Designing a minibinder for the exodeoxyribonuclease 7 small subunit

The target is the bacterial exodeoxyribonuclease 7 small subunit: MAKKALKKKSESVDFAKAFSELEEITKWFESGSIDVDEGLKKFERGIELSKQCQKKLAEVQNRIEELKNSNK

The starting minibinder has 87 residues: DKLQKKLEKIIDANEKFKKKVKKSRKRGKDDDDDEKESKKQVLKMMKLGLKAILIILRMILKALQGEDVDEDEEEEEIAEIVYILED

A model of the two together, with the target as the first chain:
Amino acid sequence: MAKKALKKKSESVDFAKAFSELEEITKWFESGSIDVDEGLKKFERGIELSKQCQKKLAEVQNRIEELKNSNK
Amino acid sequence: DKLQKKLEKIIDANEKFKKKVKKSRKRGKDDDDDEKESKKQVLKMMKLGLKAILIILRMILKALQGEDVDEDEEEEEIAEIVYILED
């Protein structure tokens, strides 16, 4: 197991950072590997990142809609 | 709105495919050519599922910025990926 959780850097996790990590994962798949075990790990991480991105975008969209409703 | 629903569906399809792959791995592994081709197909489907996520995320970001999203070609690719993953 990792001795240090580098995920503490996520204090300012941005959509762009999660999106970039997703792109790196898809590049791994394009490299021609046939290791399904490693691929499953990458895929699972990719799904987790997708959920983080979805949550961020949903929060932004809700905030925009709240501001529109308040102005009426 | 519609894009957020599409994103949710793709994530769900990817989760289902992940579970399907985990179930099929109960079988023994051999160094057969048939097994090698099956591994390539599985990895290709995983790649396509994540690529569809990236496409949708990019489209949602454009929509939030007020840009017109020209999505006809990408929508067809995404729909095909969802169809494959749900099968």

The site is mostly helical. It offers a hydrophobic surface that includes target F19, L22, F29, L40, F43 and I47, with charges at target D37, E44 and K51. The starting binder meets it with the first two of its three helices: helix 1 mixes packing with salt bridges, while helix 2 presents leucines and a methionine.

Every structure and binding effect here is computed, and none is measured. Mutations are always in the binder, and each mutant is built on and compared with the baseline, the best design so far.

1. Is the V21I mutant a poorer binder than the starting design? Prediction: No, an equivalent one. In helix 1, V21 only grazes target V36 and L40. Isoleucine, one carbon larger, settles against L40, and binder R58 picks up target F19. The extra packing brings no clear computed gain, so the baseline stays.

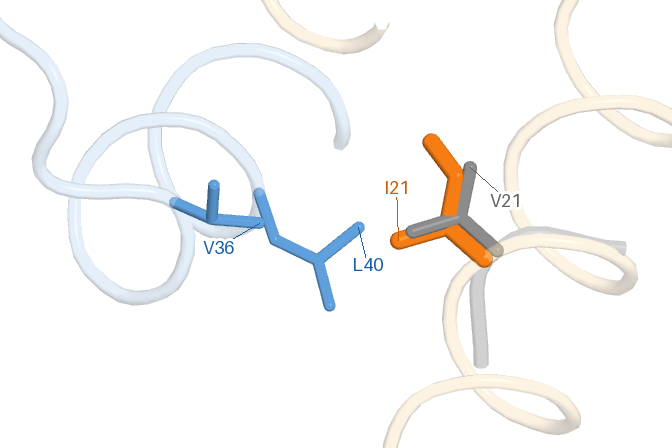
V21I beside target V36 and L40, with the old side chain in gray, the new one in orange and target residues in blue. Here and below, any dashes link polar atoms that lie close in one sampled model; a bond that most other predictions lack is treated as absent in the text.

2. Would K22F/R25I/L57Y hurt how this binder sticks to the target? Prediction: Yes, it should hurt badly. The helix 1 mutations give up salt bridges to target E44 and D37, and F22 finds no lasting partner. In helix 2, Y57 leaves target F15, reaches A18 and L22, and hydrogen bonds to the target backbone at L49. Lost charge pairing or added bulk could be responsible, but the mutations cannot be judged separately.

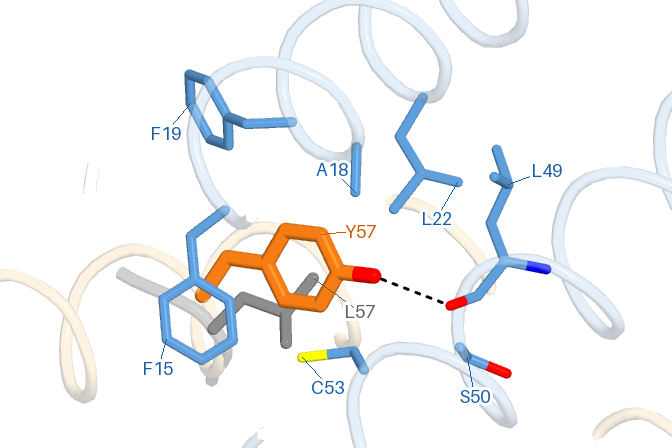
L57Y among target F15, A18, F19, L22, L49 and C53, with the old binder laid onto the new pose.

3. Would V42G/M46A/L50A strengthen the binder's grip? Prediction: No, it weakens the grip greatly. In helix 2, V42 only brushes target V36, but M46 and L50 both rest against target F29 and F43. With all three shortened, the binder cannot be placed reliably. Loss of hydrophobic filling is a likely cause, though glycine may also loosen the helix.

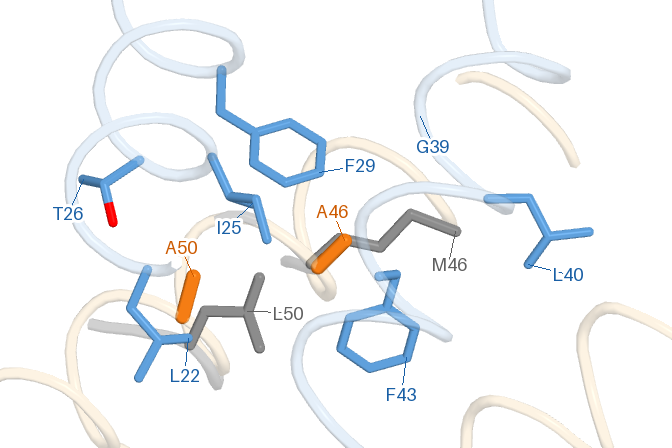
L50A and M46A with target L22, I25, F29, L40 and F43.

4. Could you say whether E15N/M46F/L57F is favourable for binding? Prediction: No, unfavourable. In helix 1, N15 loses the salt bridge to target K51 and most contact with I47. In helix 2, F46 keeps the methionine's partners, while F57 trades target F15 for A18, L22 and S50. Binder F17 and L64 lose their packing, which suggests that the new rings disturb the fit beyond their own positions.

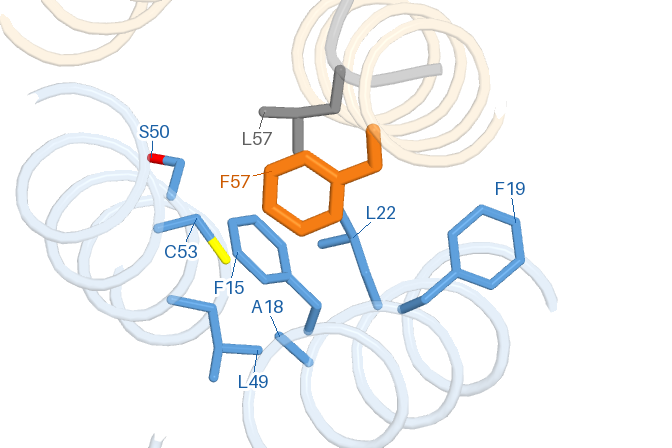
L57F among target F15, A18, F19, L22, S50 and C53.

5. Is the D1S mutant a poorer binder than the baseline? Prediction: No, it is a better binder. At the start of the chain, D1 skims target Q61, and serine holds no steady contact. Elsewhere, binder Q4 gains target A58 and binder R58 gains target F19, while binder L57 leaves target F15. Local contacts do not explain the gain, so the effect may be indirect. D1S joins the baseline.

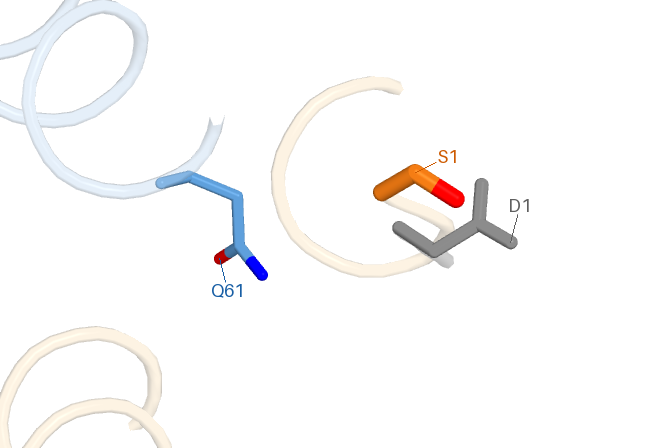
D1S shown with target Q61.

6. Would N14G/V42I/L64K hurt binding? Prediction: Yes, it is expected to hurt. Glycine removes most of the packing that N14, in helix 1, makes with target F43 and I47. In helix 2, I42 remains at the fringe of target V36, while K64 hydrogen bonds to target Q61 and leans on target L57. A flexible glycine within a helix and a charge in place of leucine are both plausible costs.

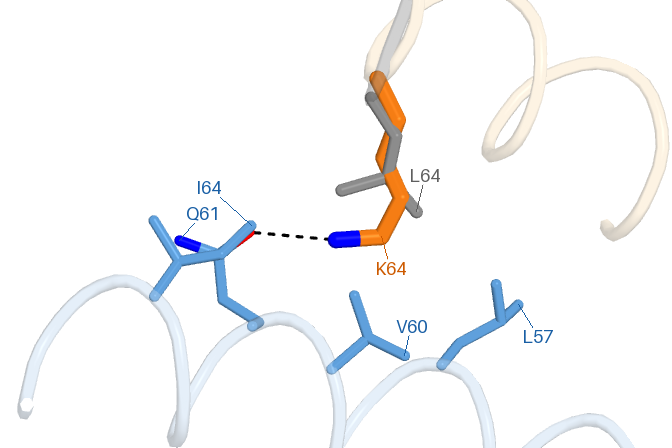
L64K with target L57, V60, Q61 and I64.

7. Would Q4I/F17W/R25V tighten the hold on the target? Prediction: No, it weakens the hold. All three sit in helix 1. Position 4 shifts from target A58 to L57, W17 stays on target F43, and V25 keeps target V36 but cannot form the salt bridge with D37. Binder L64 also loses target Q61. No single cause stands out, but a more hydrophobic face is not automatically a better fit.

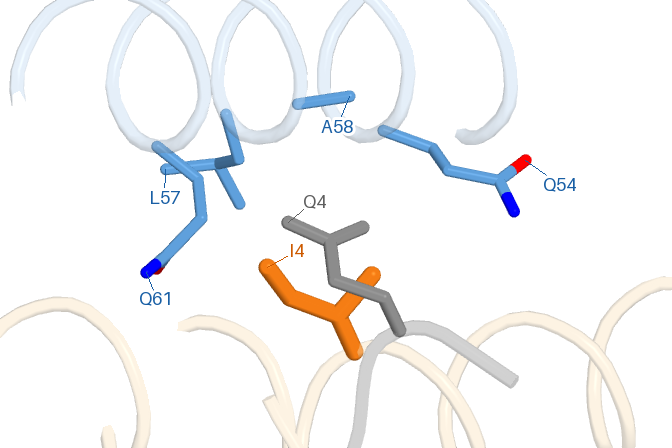
Q4I with target Q54, L57, A58 and Q61.

8. Is N14V a favourable change for binding? Prediction: Neutral, neither favourable nor harmful. Valine lies against target F43 and I47 just as asparagine does, and binder L64 adds target V60. This helix 1 position seems to accept a modest side chain, whether polar or not. The baseline keeps N14.

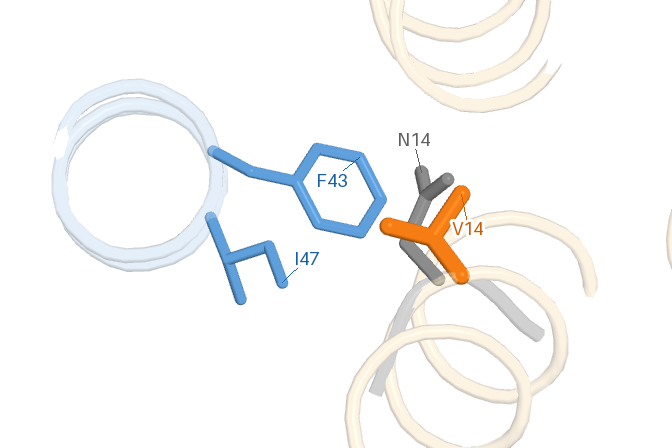
N14V beside target F43 and I47.

9. Is the L50Y/L57W/L64Y mutant a poorer binder than the baseline? Prediction: Yes, a far poorer one. Three helix 2 leucines become aromatics. Y50 leaves target F43 and reaches L22, I25, T26 and F29; W57 adds target F15, A18 and L22; Y64 moves from target Q61 to E11, S12, F15 and V60. The rings touch more of the target, yet they may be too bulky to let the helices sit well together.

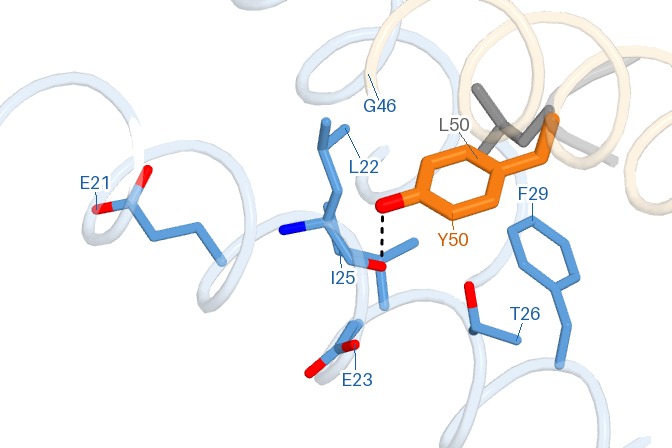
L50Y among target L22, I25, T26, F29 and G46.

10. Would L7V/K39Y/L61I hurt how the binder sticks? Prediction: No, likely no real effect. V7 in helix 1 still meets target Q54, and Y39 in helix 2 still meets target V36. Further along helix 2, I61 keeps target F15 and adds target L57. Each position retains its partner, which may be why so little changes. None of these mutations is kept.

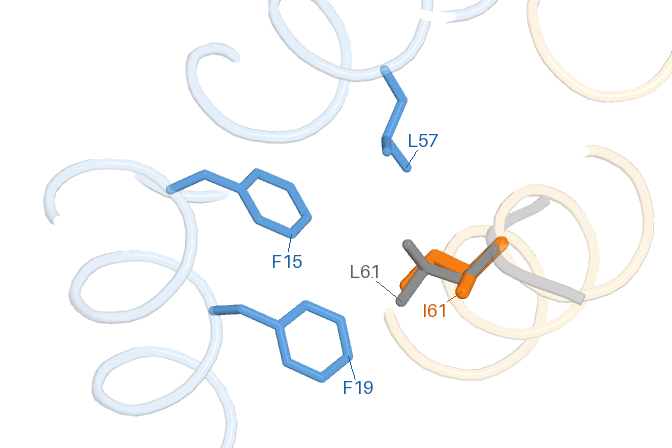
L61I with target F15, F19 and L57.

11. Would K22L strengthen the grip? Prediction: No, binding stays roughly where it is. Leucine preserves this helix 1 position's packing against target L40 but gives up the salt bridge to E44. That bridge appears dispensable here, or else the hydrophobic contact makes up for it. The baseline is unchanged.

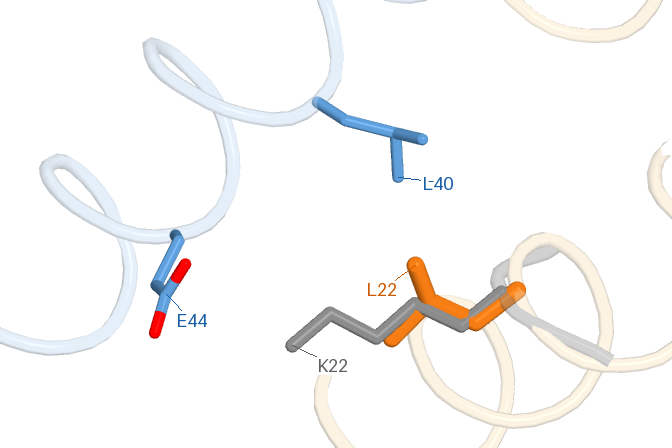
K22L beside target L40 and E44.

12. Would you call K18R favourable for binding? Prediction: It is neutral. In helix 1, arginine lies along target F43, E44 and I47, as lysine does. Both offer a long stalk with a positive tip, so they plausibly do the same job. Binder Q4 loses target A58 at no clear cost, and the baseline keeps K18.

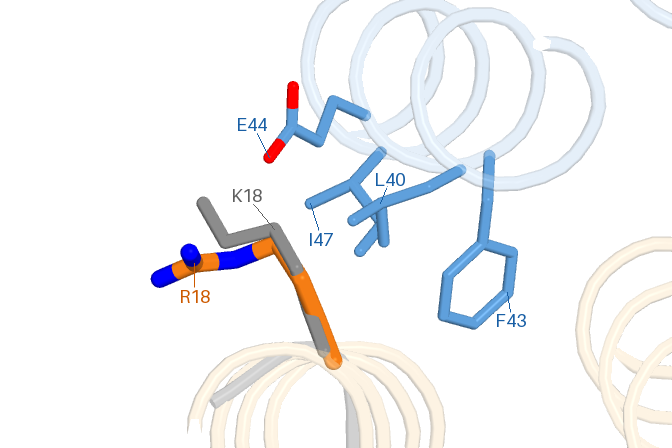
K18R with target L40, F43, E44 and I47.

13. Is the K47L/K51L/I53N mutant a poorer binder than the baseline? Prediction: No, an equivalent binder. Along helix 2, L47 keeps target F29 and adds T26 and E30, while L51 firms up a marginal contact with target T26. N53 stays against target S50 and adds a hydrogen bond to it. These gains may be offset by the cost of taking polar groups out of water. The mutant is set aside.

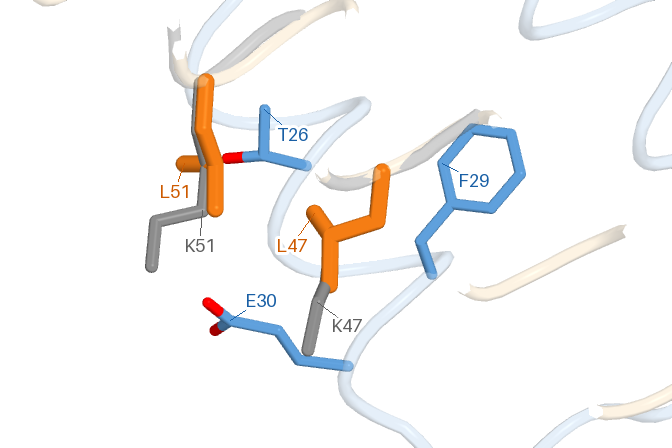
K47L and K51L with target T26, F29 and E30.

14. Would E8R/E15K/M46R hurt binding? Prediction: Yes, it should hurt severely. In the baseline, E8 in helix 1 hardly reaches target Q54, E15 pairs with target K51, and M46 in helix 2 nestles among target F29, L40 and F43. The mutant has no dependable bound arrangement, so its contacts are unknown. A charge in that hydrophobic patch is a likely problem, and binder K15 might also repel target K51.

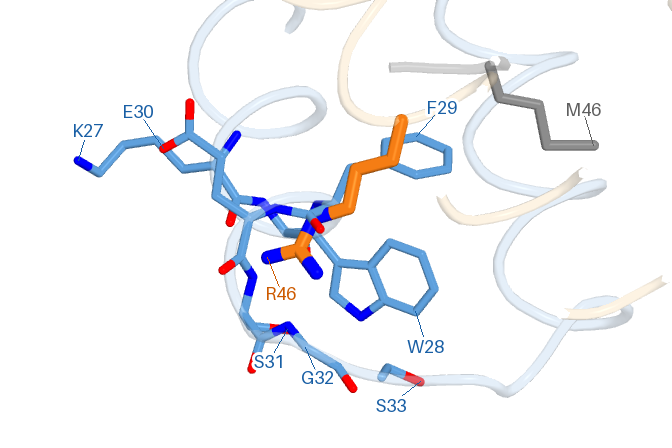
M46R with the mutant laid onto the earlier design's pose, showing target K27 through S33.

15. Would Q4N/K18R/R25P strengthen the hold? Prediction: No, it stays about the same. In helix 1, N4 exchanges packing against target A58 for a hydrogen bond to Q61, and R18 adds a salt bridge to target E44. P25 loses both target V36 and D37. Proline usually disrupts helices, so either this spot is forgiving or the other mutations compensate. The baseline stands.

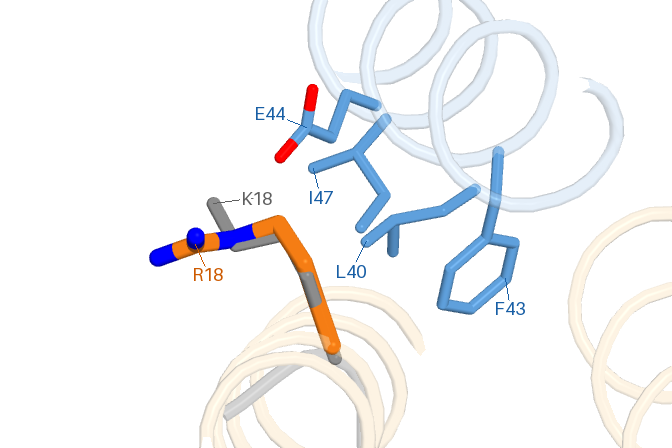
K18R among target L40, F43, E44 and I47.

16. Can you say whether V42M/L61Q/L64S favours binding? Prediction: No, it is unfavourable. In helix 2, M42 makes fuller contact with target V36, but Q61 and S64 abandon the contacts that the leucines make with target F15 and Q61, respectively. Losing hydrophobic packing at this end of the helix probably outweighs the gain, though neither leucine is tested alone.

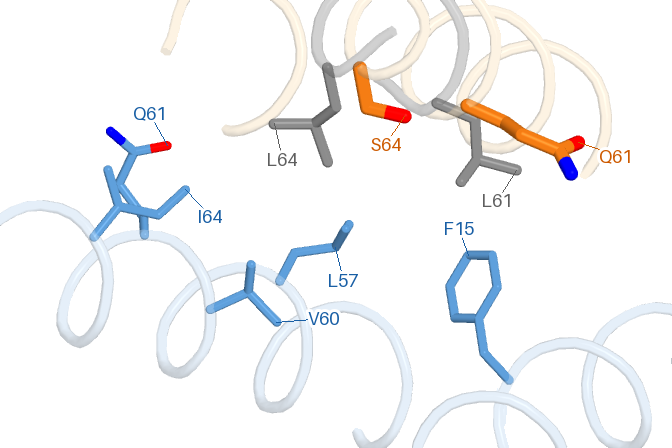
L64S and L61Q with target F15, L57, V60, Q61 and I64.

17. Is the K36R mutant a poorer binder than the baseline? Prediction: No, the two are comparable. Early in helix 2, either side chain rests on I34 in a target loop. The contact probably uses the hydrocarbon stalk that both possess, leaving arginine's larger head little to add. K36 stays.

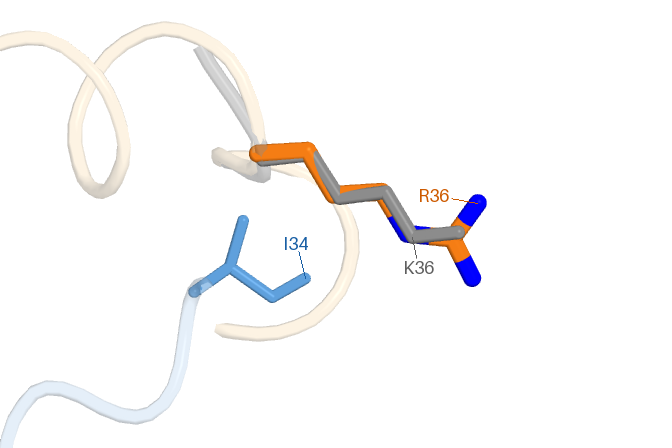
K36R beside target I34.

18. Would E15D/K22R/E75K hurt how this binder sticks? Prediction: No, it should actually help. In helix 1, the shorter D15 loses the salt bridge to target K51 and only grazes I47, while R22 keeps the bridge to target E44 but leaves L40. K75, in helix 3, has no steady target partner. The gains come in the loop before that helix, where binder E67 pairs with target K68, binder V69 meets target I64 and binder E71 meets target L67. Perhaps K75 eases repulsion within this acidic stretch and lets it settle, but no mutant isolates it. All three mutations join the baseline.

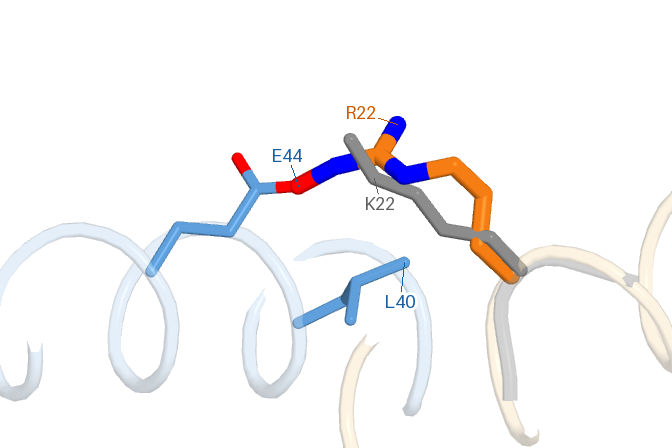
K22R beside target L40 and E44.

19. Would L50V strengthen the binder's grip? Prediction: No, it weakens the grip. In the middle of helix 2, leucine touches target L22, F29, F43 and G46. Valine keeps only F43 of these and meets target I25 and T26 instead. The loop contacts of binder E67, V69 and E71 also disappear. Valine is shorter and branches closer to the backbone, so leucine's reach and shape may help seat the whole binder. L50 is retained.

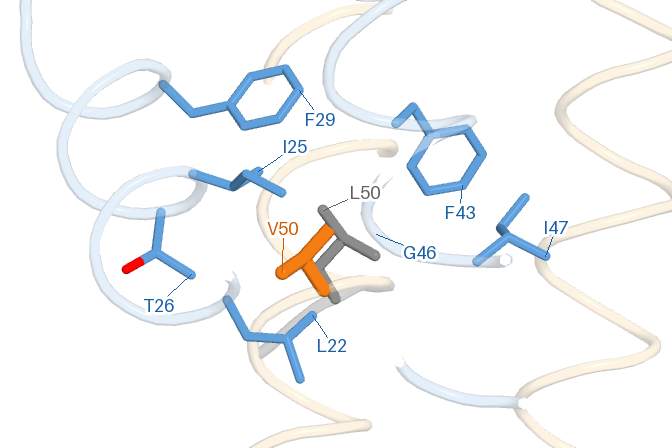
L50V among target L22, I25, T26, F29, F43 and G46.

The best design overall is mutant 18, which carries D1S/E15D/K22R/E75K and is predicted to bind far better than the start: SKLQKKLEKIIDANDKFKKKVRKSRKRGKDDDDDEKESKKQVLKMMKLGLKAILIILRMILKALQGEDVDEDEEKEEIAEIVYILED

Its interface is modelled with confidence and now includes helix 3. Binder I78, I81, I84 and L85 cover target V60, I64, F15, A16 and F19. Binder E74 and E77 form salt bridges with target R63, and E77 also pairs with target K56, although it lies close to the like charge of target E11.

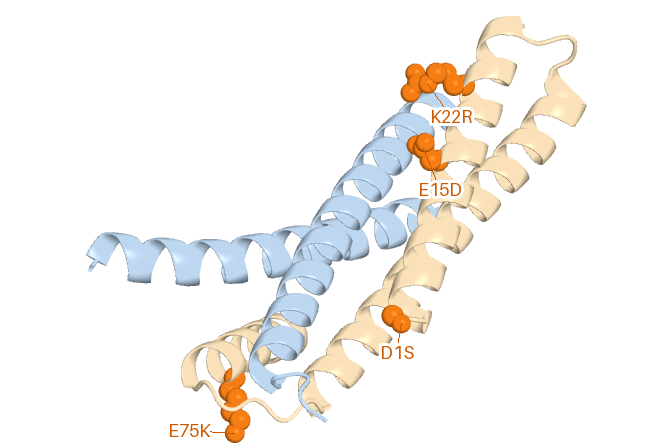
The whole final complex, with the target in pale blue, the binder in pale orange and side chains that differ from the start as orange spheres.

So what does this target want from a binder? The predictions favour a helix 2 face of medium-sized, nonaromatic hydrophobic side chains: L43, M46 and L50 in the region of target F29 and F43, L54 and L57 against target F19, and L61 and L64 toward target F15 and Q61. Leucine at binder position 50 has the most direct support, since valine alone lowers predicted binding. Support for the others comes from contacts or combined mutations, and position 61 appears to accept isoleucine too.

Around that core, the predictions favour serine at binder position 1 and the combination of D15, R22 and K75, with the loop and helix 3 reaching the target. Helix 1 suits a modest side chain at 14 and lysine or arginine at 18, both facing target F43 and I47. Its individual salt bridges look negotiable, since those from positions 15, 22 and 25 are each absent in a mutant that is predicted to do no worse.

The predictions argue against stripping binder positions 46 and 50 down to alanine, placing a charge at 46, crowding helix 2 with aromatics, especially at 57, and making 61 and 64 polar. Each of those warnings rests on mutations made together. Throughout, a side chain's fit appears to matter more than how much of the target it touches.